# Designing a minibinder against a DUF309 domain-containing protein

The target is a DUF309 domain-containing protein from unclassified Chloroflexota.

Target sequence: MSGSGRTPPRTVRQGGRLKAYRPIGEVERRAAFAAAVAAYERGDAFLAHELLEPAWMGTADEAERDLYQGLIKLAAAEVHAVRGNATGVGKNLRGALQRLERADRGGFHGGLDLPALCGAIAARLAGLEAGDEWASRPLAKPILPGR

Starting binder sequence: MTPVEQVVAAIQEEAVEDGFDAAFVLRMLKFRIATGRPGPLAGLTPEEKEEVVRESVRAAARREREERRRR

A model of the two together, with the target as the first chain:
Amino acid sequence: MSGSGRTPPRTVRQGGRLKAYRPIGEVERRAAFAAAVAAYERGDAFLAHELLEPAWMGTADEAERDLYQGLIKLAAAEVHAVRGNATGVGKNLRGALQRLERADRGGFHGGLDLPALCGAIAARLAGLEAGDEWASRPLAKPILPGR
Amino acid sequence: MTPVEQVVAAIQEEAVEDGFDAAFVLRMLKFRIATGRPGPLAGLTPEEKEEVVRESVRAAARREREERRRR
Repeated sequence: MSGSGRTPPRTVRQGGRLKAYRPIGEVERRAAFAAAVAAYERGDAFLAHELLEPAWMGTADEAERDLYQGLIKLAAAEVHAVRGNATGVGKNLRGALQRLERADRGGFHGGLDLPALCGAIAARLAGLEAGDEWASRPLAKPILPGR
Repeated sequence: MTPVEQVVAAIQEEAVEDGFDAAFVLRMLKFRIATGRPGPLAGLTPEEKEEVVRESVRAAARREREERRRR
């Protein structure tokens, strides 16, 4: 397992798949999460996405990973919406919903009302399937409901 | 694989899964280099960070050529 003289990348299992694991401390992860929520609600989905990536990779807790990756995909959906890519919006909303439902079942909510958030995502997905243009457009008010 | 190749492959795999094209992935990588954020790039030397950009372009070209050959 040697190549460049560095330790091979670590992995953890998430949702039955191996994913990158680059541990960072809980304080740093919580700070990144708080900053990402604020960025998302300001409409800066790209920054929210970037802030969450290291937090997601930084924990081995499956429910915590599911929360962070769910929000990463939710932010990615907004990036696609701004770019006019309805297919990307739908793909990422489905991935976000799946992870956020798992995070909720696992009890890791980060102070968010995950049932309310998942309900909103599901409604938008239904809109996409119905061909409603609003569902593929950027959200006017990107809100992450609190508990 | 070199550290650069490993990092680029991992980032591209997740970005492709989320539907982002190669141009957007390059923008993400440049942002991460410029801001110095924690993550896979943090352990790379300045020379390796320069190589991330070049490797990203090469890896995307390989993927595009592979896609064309399947037709």

All structures and binding changes described here are predicted by computation, and none has been observed in an experiment.

Step 1. F31→M, in the binder's second helix, makes predicted binding much weaker. Methionine still lies against target F46 and E50, as phenylalanine does, but elsewhere binder P3 leaves target R6 and binder P40 leaves target R22. The partners at position 31 are unchanged, so the difference may lie in shape: a broad, rigid ring probably seats this helix better than a flexible chain. The starting design remains the baseline.

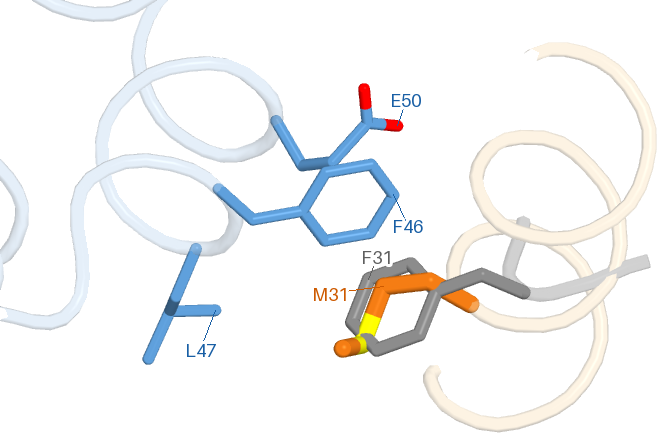
F31→M beside target F46, L47 and E50, with the old side chain gray, the new one orange and target residues blue, as in every close-up. In every panel, a dashed line is a polar contact in that particular model; a bond that most other predictions lack is treated as absent in the text.

Step 2. E48→P, in the third helix, is predicted to be deleterious. The glutamate forms a salt bridge with target R6, whereas proline has no lasting partner. Binder V7, I11 and E14 gain contacts with target R22, M57 and Q69, respectively, but binder D21 loses its salt bridge to target R83. The lost charge pairs and proline's strain on a helix may both contribute.

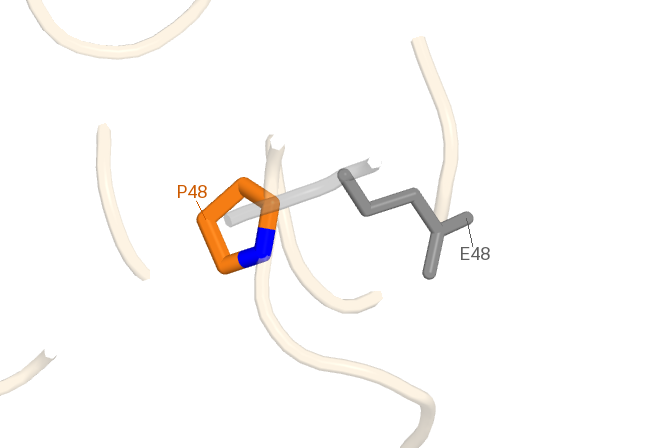
E48→P, with the old binder laid onto the new pose and no target residue near enough to be drawn.

Step 3. With R27→N in the second helix, predicted affinity is lower. Both side chains only graze target F46, so the contacts do not explain the result. Asparagine's poor helix-forming tendency is one possible cause.

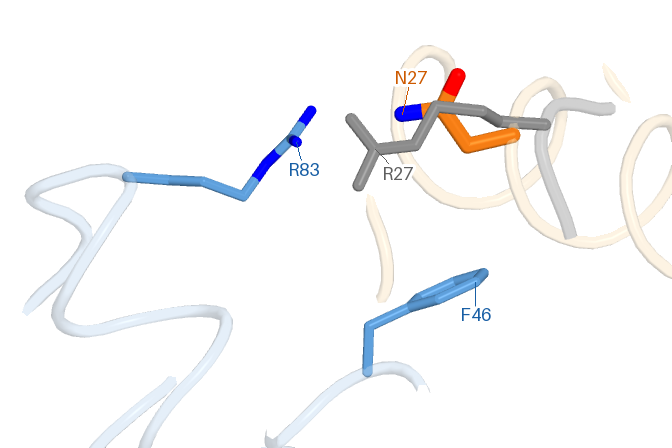
R27→N near target F46 and R83.

Step 4. D18→L, at the end of the first helix, gives a better predicted binder and becomes the baseline. Aspartate makes a salt bridge with target K73. Leucine instead nestles against target I72, A76 and K73, keeping the backbone hydrogen bonds to target H80 and N92. Binder E14 also gains a hydrogen bond to target H49, while binder E17 loses its salt bridge to target K19. In this design, covering a partly nonpolar patch seems to outweigh the charge pairs given up.

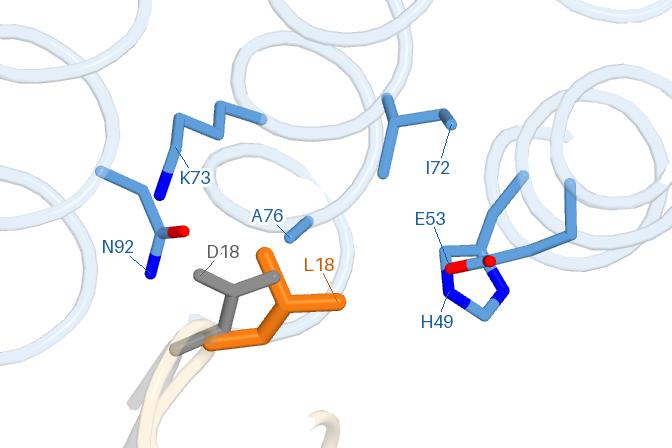
D18→L among target H49, E53, I72, K73, A76 and N92.

Step 5. M28→N, in the second helix, lowers predicted affinity sharply. Methionine lightly brushes target F46, H49 and E50, and asparagine replaces this with a hydrogen bond to E50. Binder F24 gains contact with target H49, and binder E48 loses its salt bridge to target R6. A new hydrogen bond need not be a net gain: the short polar side chain probably fills the space and supports the helix less well.

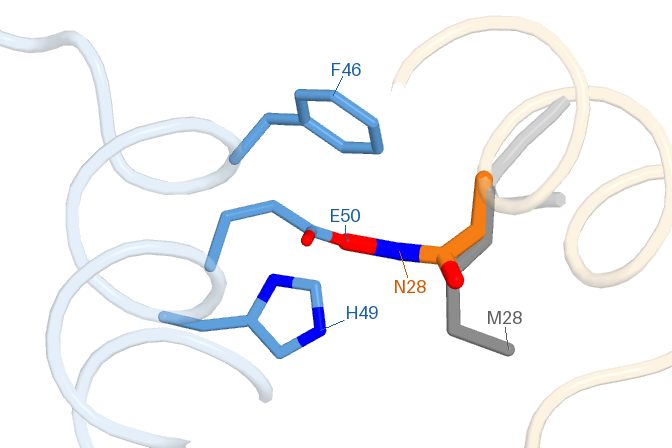
M28→N beside target F46, H49 and E50.

Step 6. R37→Y, in the loop after the second helix, yields a poorer predicted binder. Arginine makes only glancing contact with target E50 and L51, while tyrosine rests on target P54. A ring against proline is often favorable, so the contacts alone do not account for the loss.

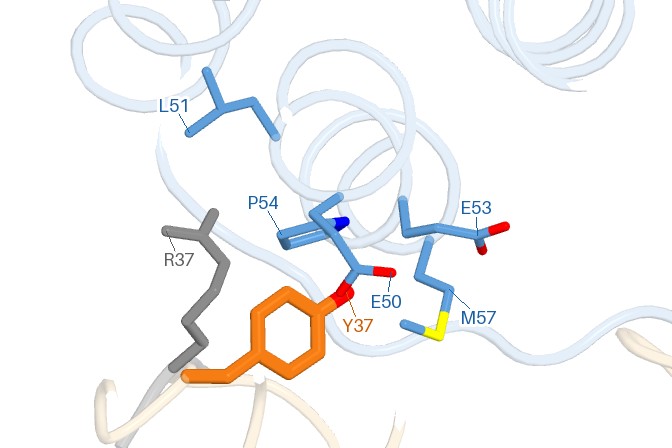
R37→Y with target E50, L51, E53, P54 and M57.

Step 7. E14→P, within the first helix, is predicted to be strongly deleterious. The glutamate hydrogen-bonds to target H49, although it sits near the like charge of target E53. With proline, the binder cannot be placed reliably, so its contacts are unknown. Proline lacks the backbone NH that a helix needs and probably distorts the stretch carrying binder E17 and L18.

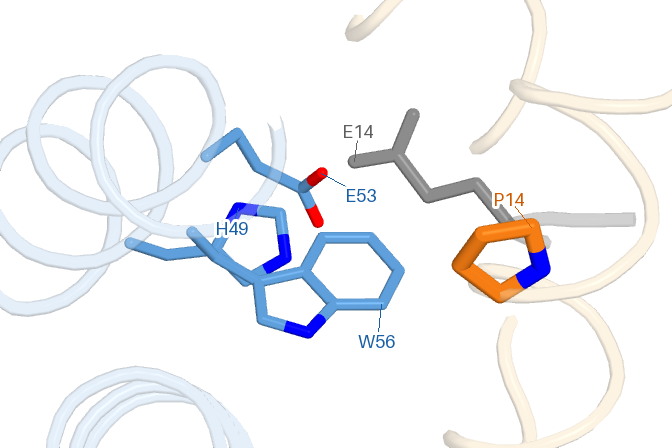
E14→P near target H49, E53 and W56.

Step 8. R37→L makes predicted binding stronger and joins L18 in the baseline. Where arginine only skims target E50 and L51, leucine settles against E50, presumably along its carbon chain. Neighboring binder P38 gains contact with target I24, although the salt bridge from binder E48 to target R6 is lost. Read alongside step 6, this suggests that a compact aliphatic side chain fits the site better than a long charged one or a large ring.

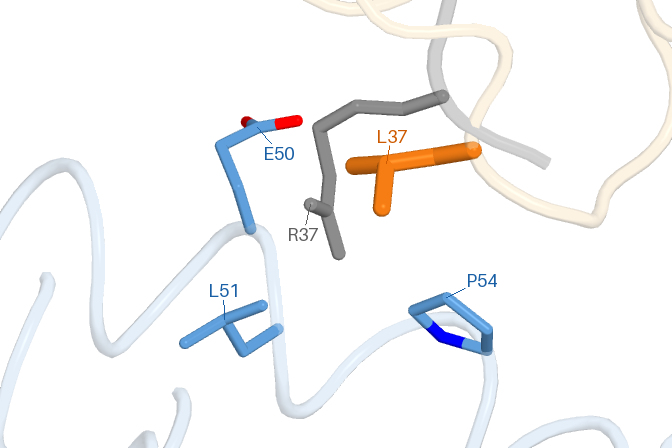
R37→L beside target E50, L51 and P54.

Step 9. Predicted affinity is lower after F20→Y, in the loop between the first two helices. Phenylalanine lies against target H49 and A76, and tyrosine keeps both and adds target V79. The extra contact does not explain a loss, but the hydroxyl may be costly to bury in this largely nonpolar site.

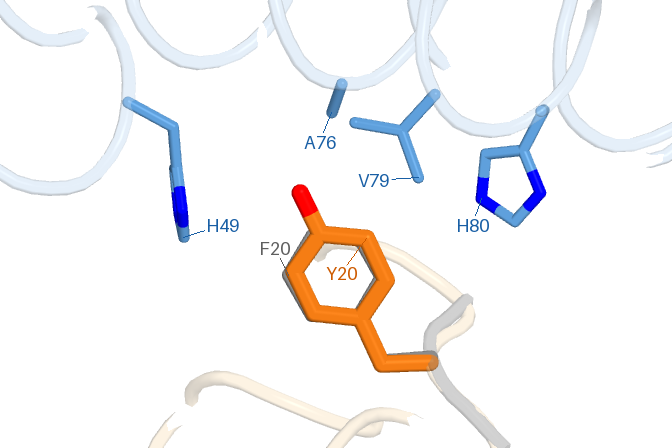
F20→Y among target H49, A76, V79 and H80.

Step 10. E17→R, in the first helix, gives a far poorer predicted binder. The glutamate makes a hydrogen bond with target Q69 and a salt bridge with target K73. The arginine variant has no trustworthy placement, so no new contacts can be assigned. Repulsion is the likely cause, since the edit brings a positive charge toward target K73, K91 and R99.

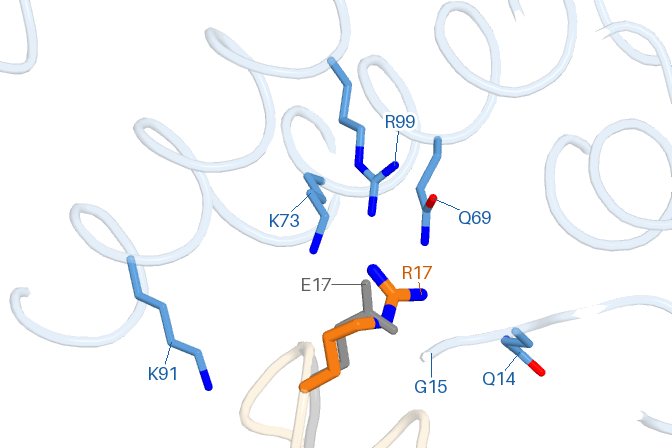
E17→R, with the variant laid onto the earlier design's pose, near target Q14, G15, Q69, K73, K91 and R99.

Step 11. F24→M, in the second helix, is predicted to be beneficial, and the baseline now carries L18, M24 and L37. Methionine keeps the ring's contacts with target F46 and V79 and also reaches target R83. Binder F20 now meets target V79 and H80, and binder M28 sits against target F46, while binder P38 leaves target I24. The flexible chain may let its neighbors settle closer. The same substitution has the opposite predicted effect in step 1, so its value depends on the site.

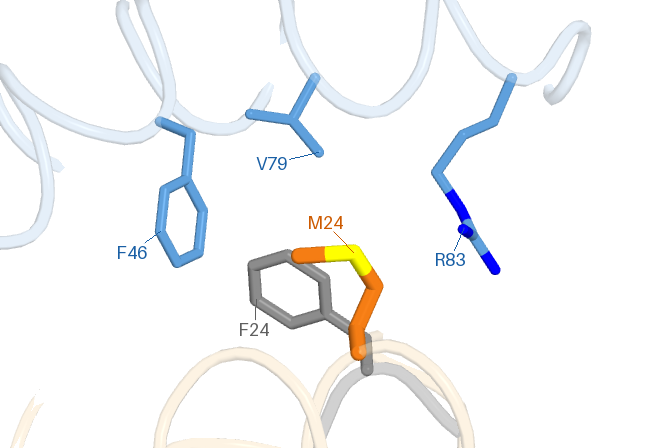
F24→M beside target F46, V79 and R83.

Step 12. R32→N, in the second helix, makes predicted binding weaker. Arginine both lies along target E50 and forms a salt bridge with it, whereas the short, neutral asparagine holds no persistent contact. Binder E14 also loses its hydrogen bond to target H49, and binder P40 parts from target R22. The position appears to need reach and positive charge.

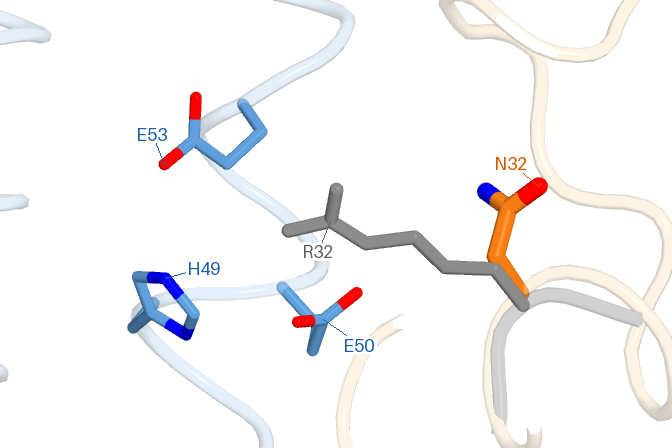
R32→N near target H49, E50 and E53.

Step 13. P3→T, at the start of the first helix, is predicted to be about neutral. Threonine rests against target R6 just as proline does, which suggests that another small side chain can do the same job. The baseline keeps P3.

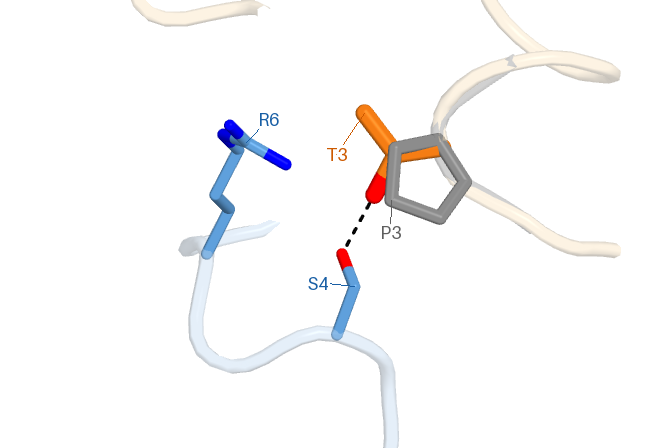
P3→T beside target S4 and R6.

Step 14. With R32→L, predicted affinity is much lower. The salt bridge to target E50 disappears, and leucine makes only faint contact with that residue. The binder moves on the target, with its F20 losing target V79 and H80 and its M28 losing target F46. Neither a polar nor a nonpolar uncharged residue replaces this arginine, which supports the idea that its pairing with E50 helps position the binder.

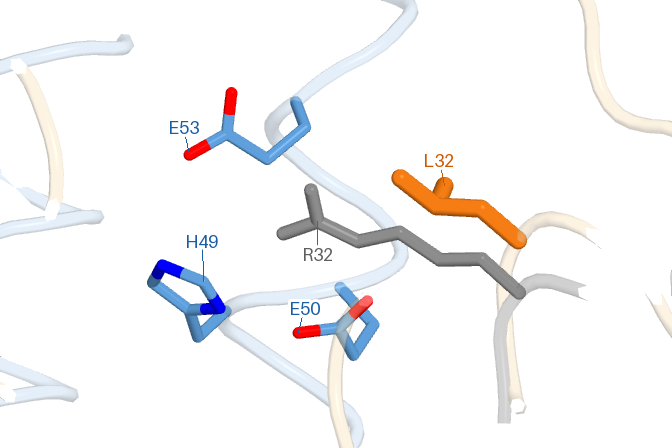
R32→L near target H49, E50 and E53.

Step 15. L18→D, which reverses step 4, leaves predicted binding essentially unchanged. Leucine here contacts target H49, I72 and A76. Aspartate keeps A76 and the backbone hydrogen bonds to target H80 and N92, and it hydrogen-bonds to H49, though near the like charge of target E53. Binder E17 gains a backbone hydrogen bond to target K73, while binder E14 loses H49 and binder M28 loses target F46 and H49. These changes may roughly cancel, and leucine's earlier advantage seems to depend on the rest of the design. The baseline keeps L18.

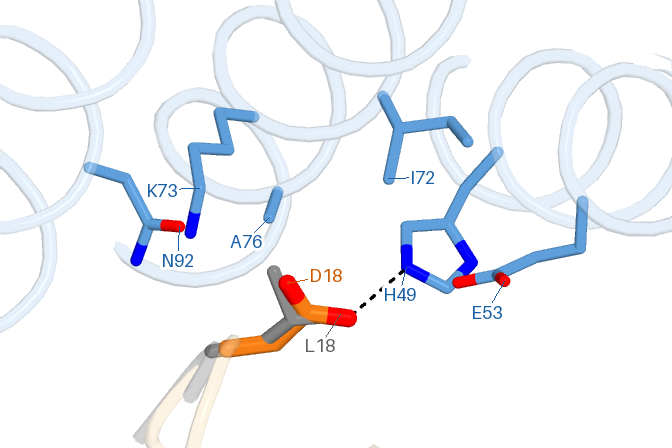
L18→D among target H49, E53, I72, K73, A76 and N92.

Step 16. P3→R produces a poorer predicted binder. Proline's contact with target R6 is lost, arginine finds no stable partner, and binder P40 comes away from target R22. Since threonine is tolerated here, the likely problem is a long, positive side chain facing a target arginine.

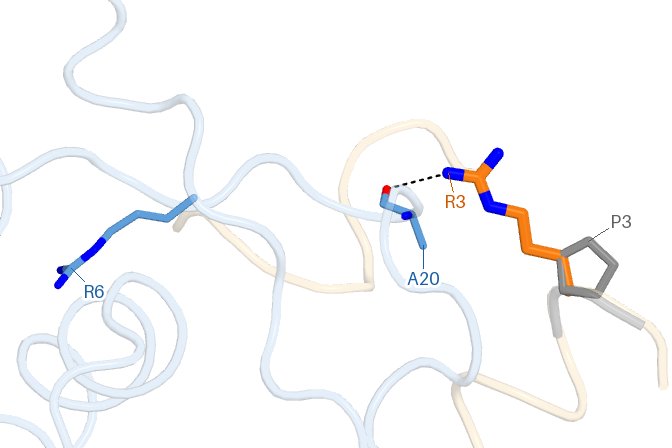
P3→R near target R6 and A20.

Step 17. L44→Q, in the loop before the third helix, makes predicted binding far weaker. Leucine has only marginal contact with target R6, and glutamine has none that persists. Yet the binder changes position: its E14 loses the hydrogen bond to target H49, its V16 loses a backbone hydrogen bond to target K91, and its E17 no longer lies against target K73. Such distant effects suggest that L44 supports the binder's own fold.

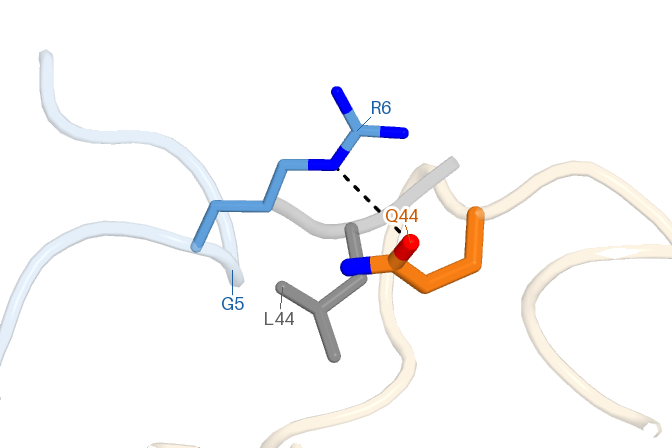
L44→Q near target G5 and R6.

The best design overall is the baseline from step 11, which carries D18→L/F24→M/R37→L. Its predicted affinity is much higher than that of the starting design, and its interface is modelled with confidence.

Final binder sequence: MTPVEQVVAAIQEEAVELGFDAAMVLRMLKFRIATGLPGPLAGLTPEEKEEVVRESVRAAARREREERRRR

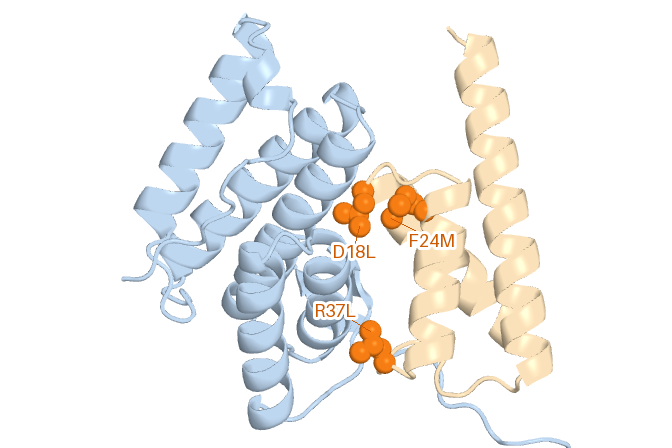
The whole final complex, with the target pale blue, the binder pale orange and the side chains that differ from the start shown as orange spheres.

Against this target, the predictions favor a nonpolar center bordered by matched charges. Binder F20, M24, M28 and F31 cover the surface formed by target F46, L47, H49, A76, V79 and H80. Among the residues tried, phenylalanine is preferred at 20 and 31, methionine at 24 and 28, and leucine at 37, beside target E50. Binder position 18 makes backbone hydrogen bonds to target H80 and N92 with either leucine or aspartate, and the two perform about equally in the final setting.

Around that center, the predictions favor an acid at binder position 17, facing target K73 and R99, and arginine at 32, facing target E50. Binder E13, D21 and E48 add salt bridges to target K19, R83 and R6, respectively, although the first two are untested by edits and the last comes and goes. Binder position 3 accepts a small residue, and R27 and L44 are worth keeping despite their modest contact with the target. The changes to avoid are proline at helical positions 14 and 48, positive charge at 3 or 17, tyrosine at 20 or 37, an uncharged residue at 32, and polar replacements at 28 or 44.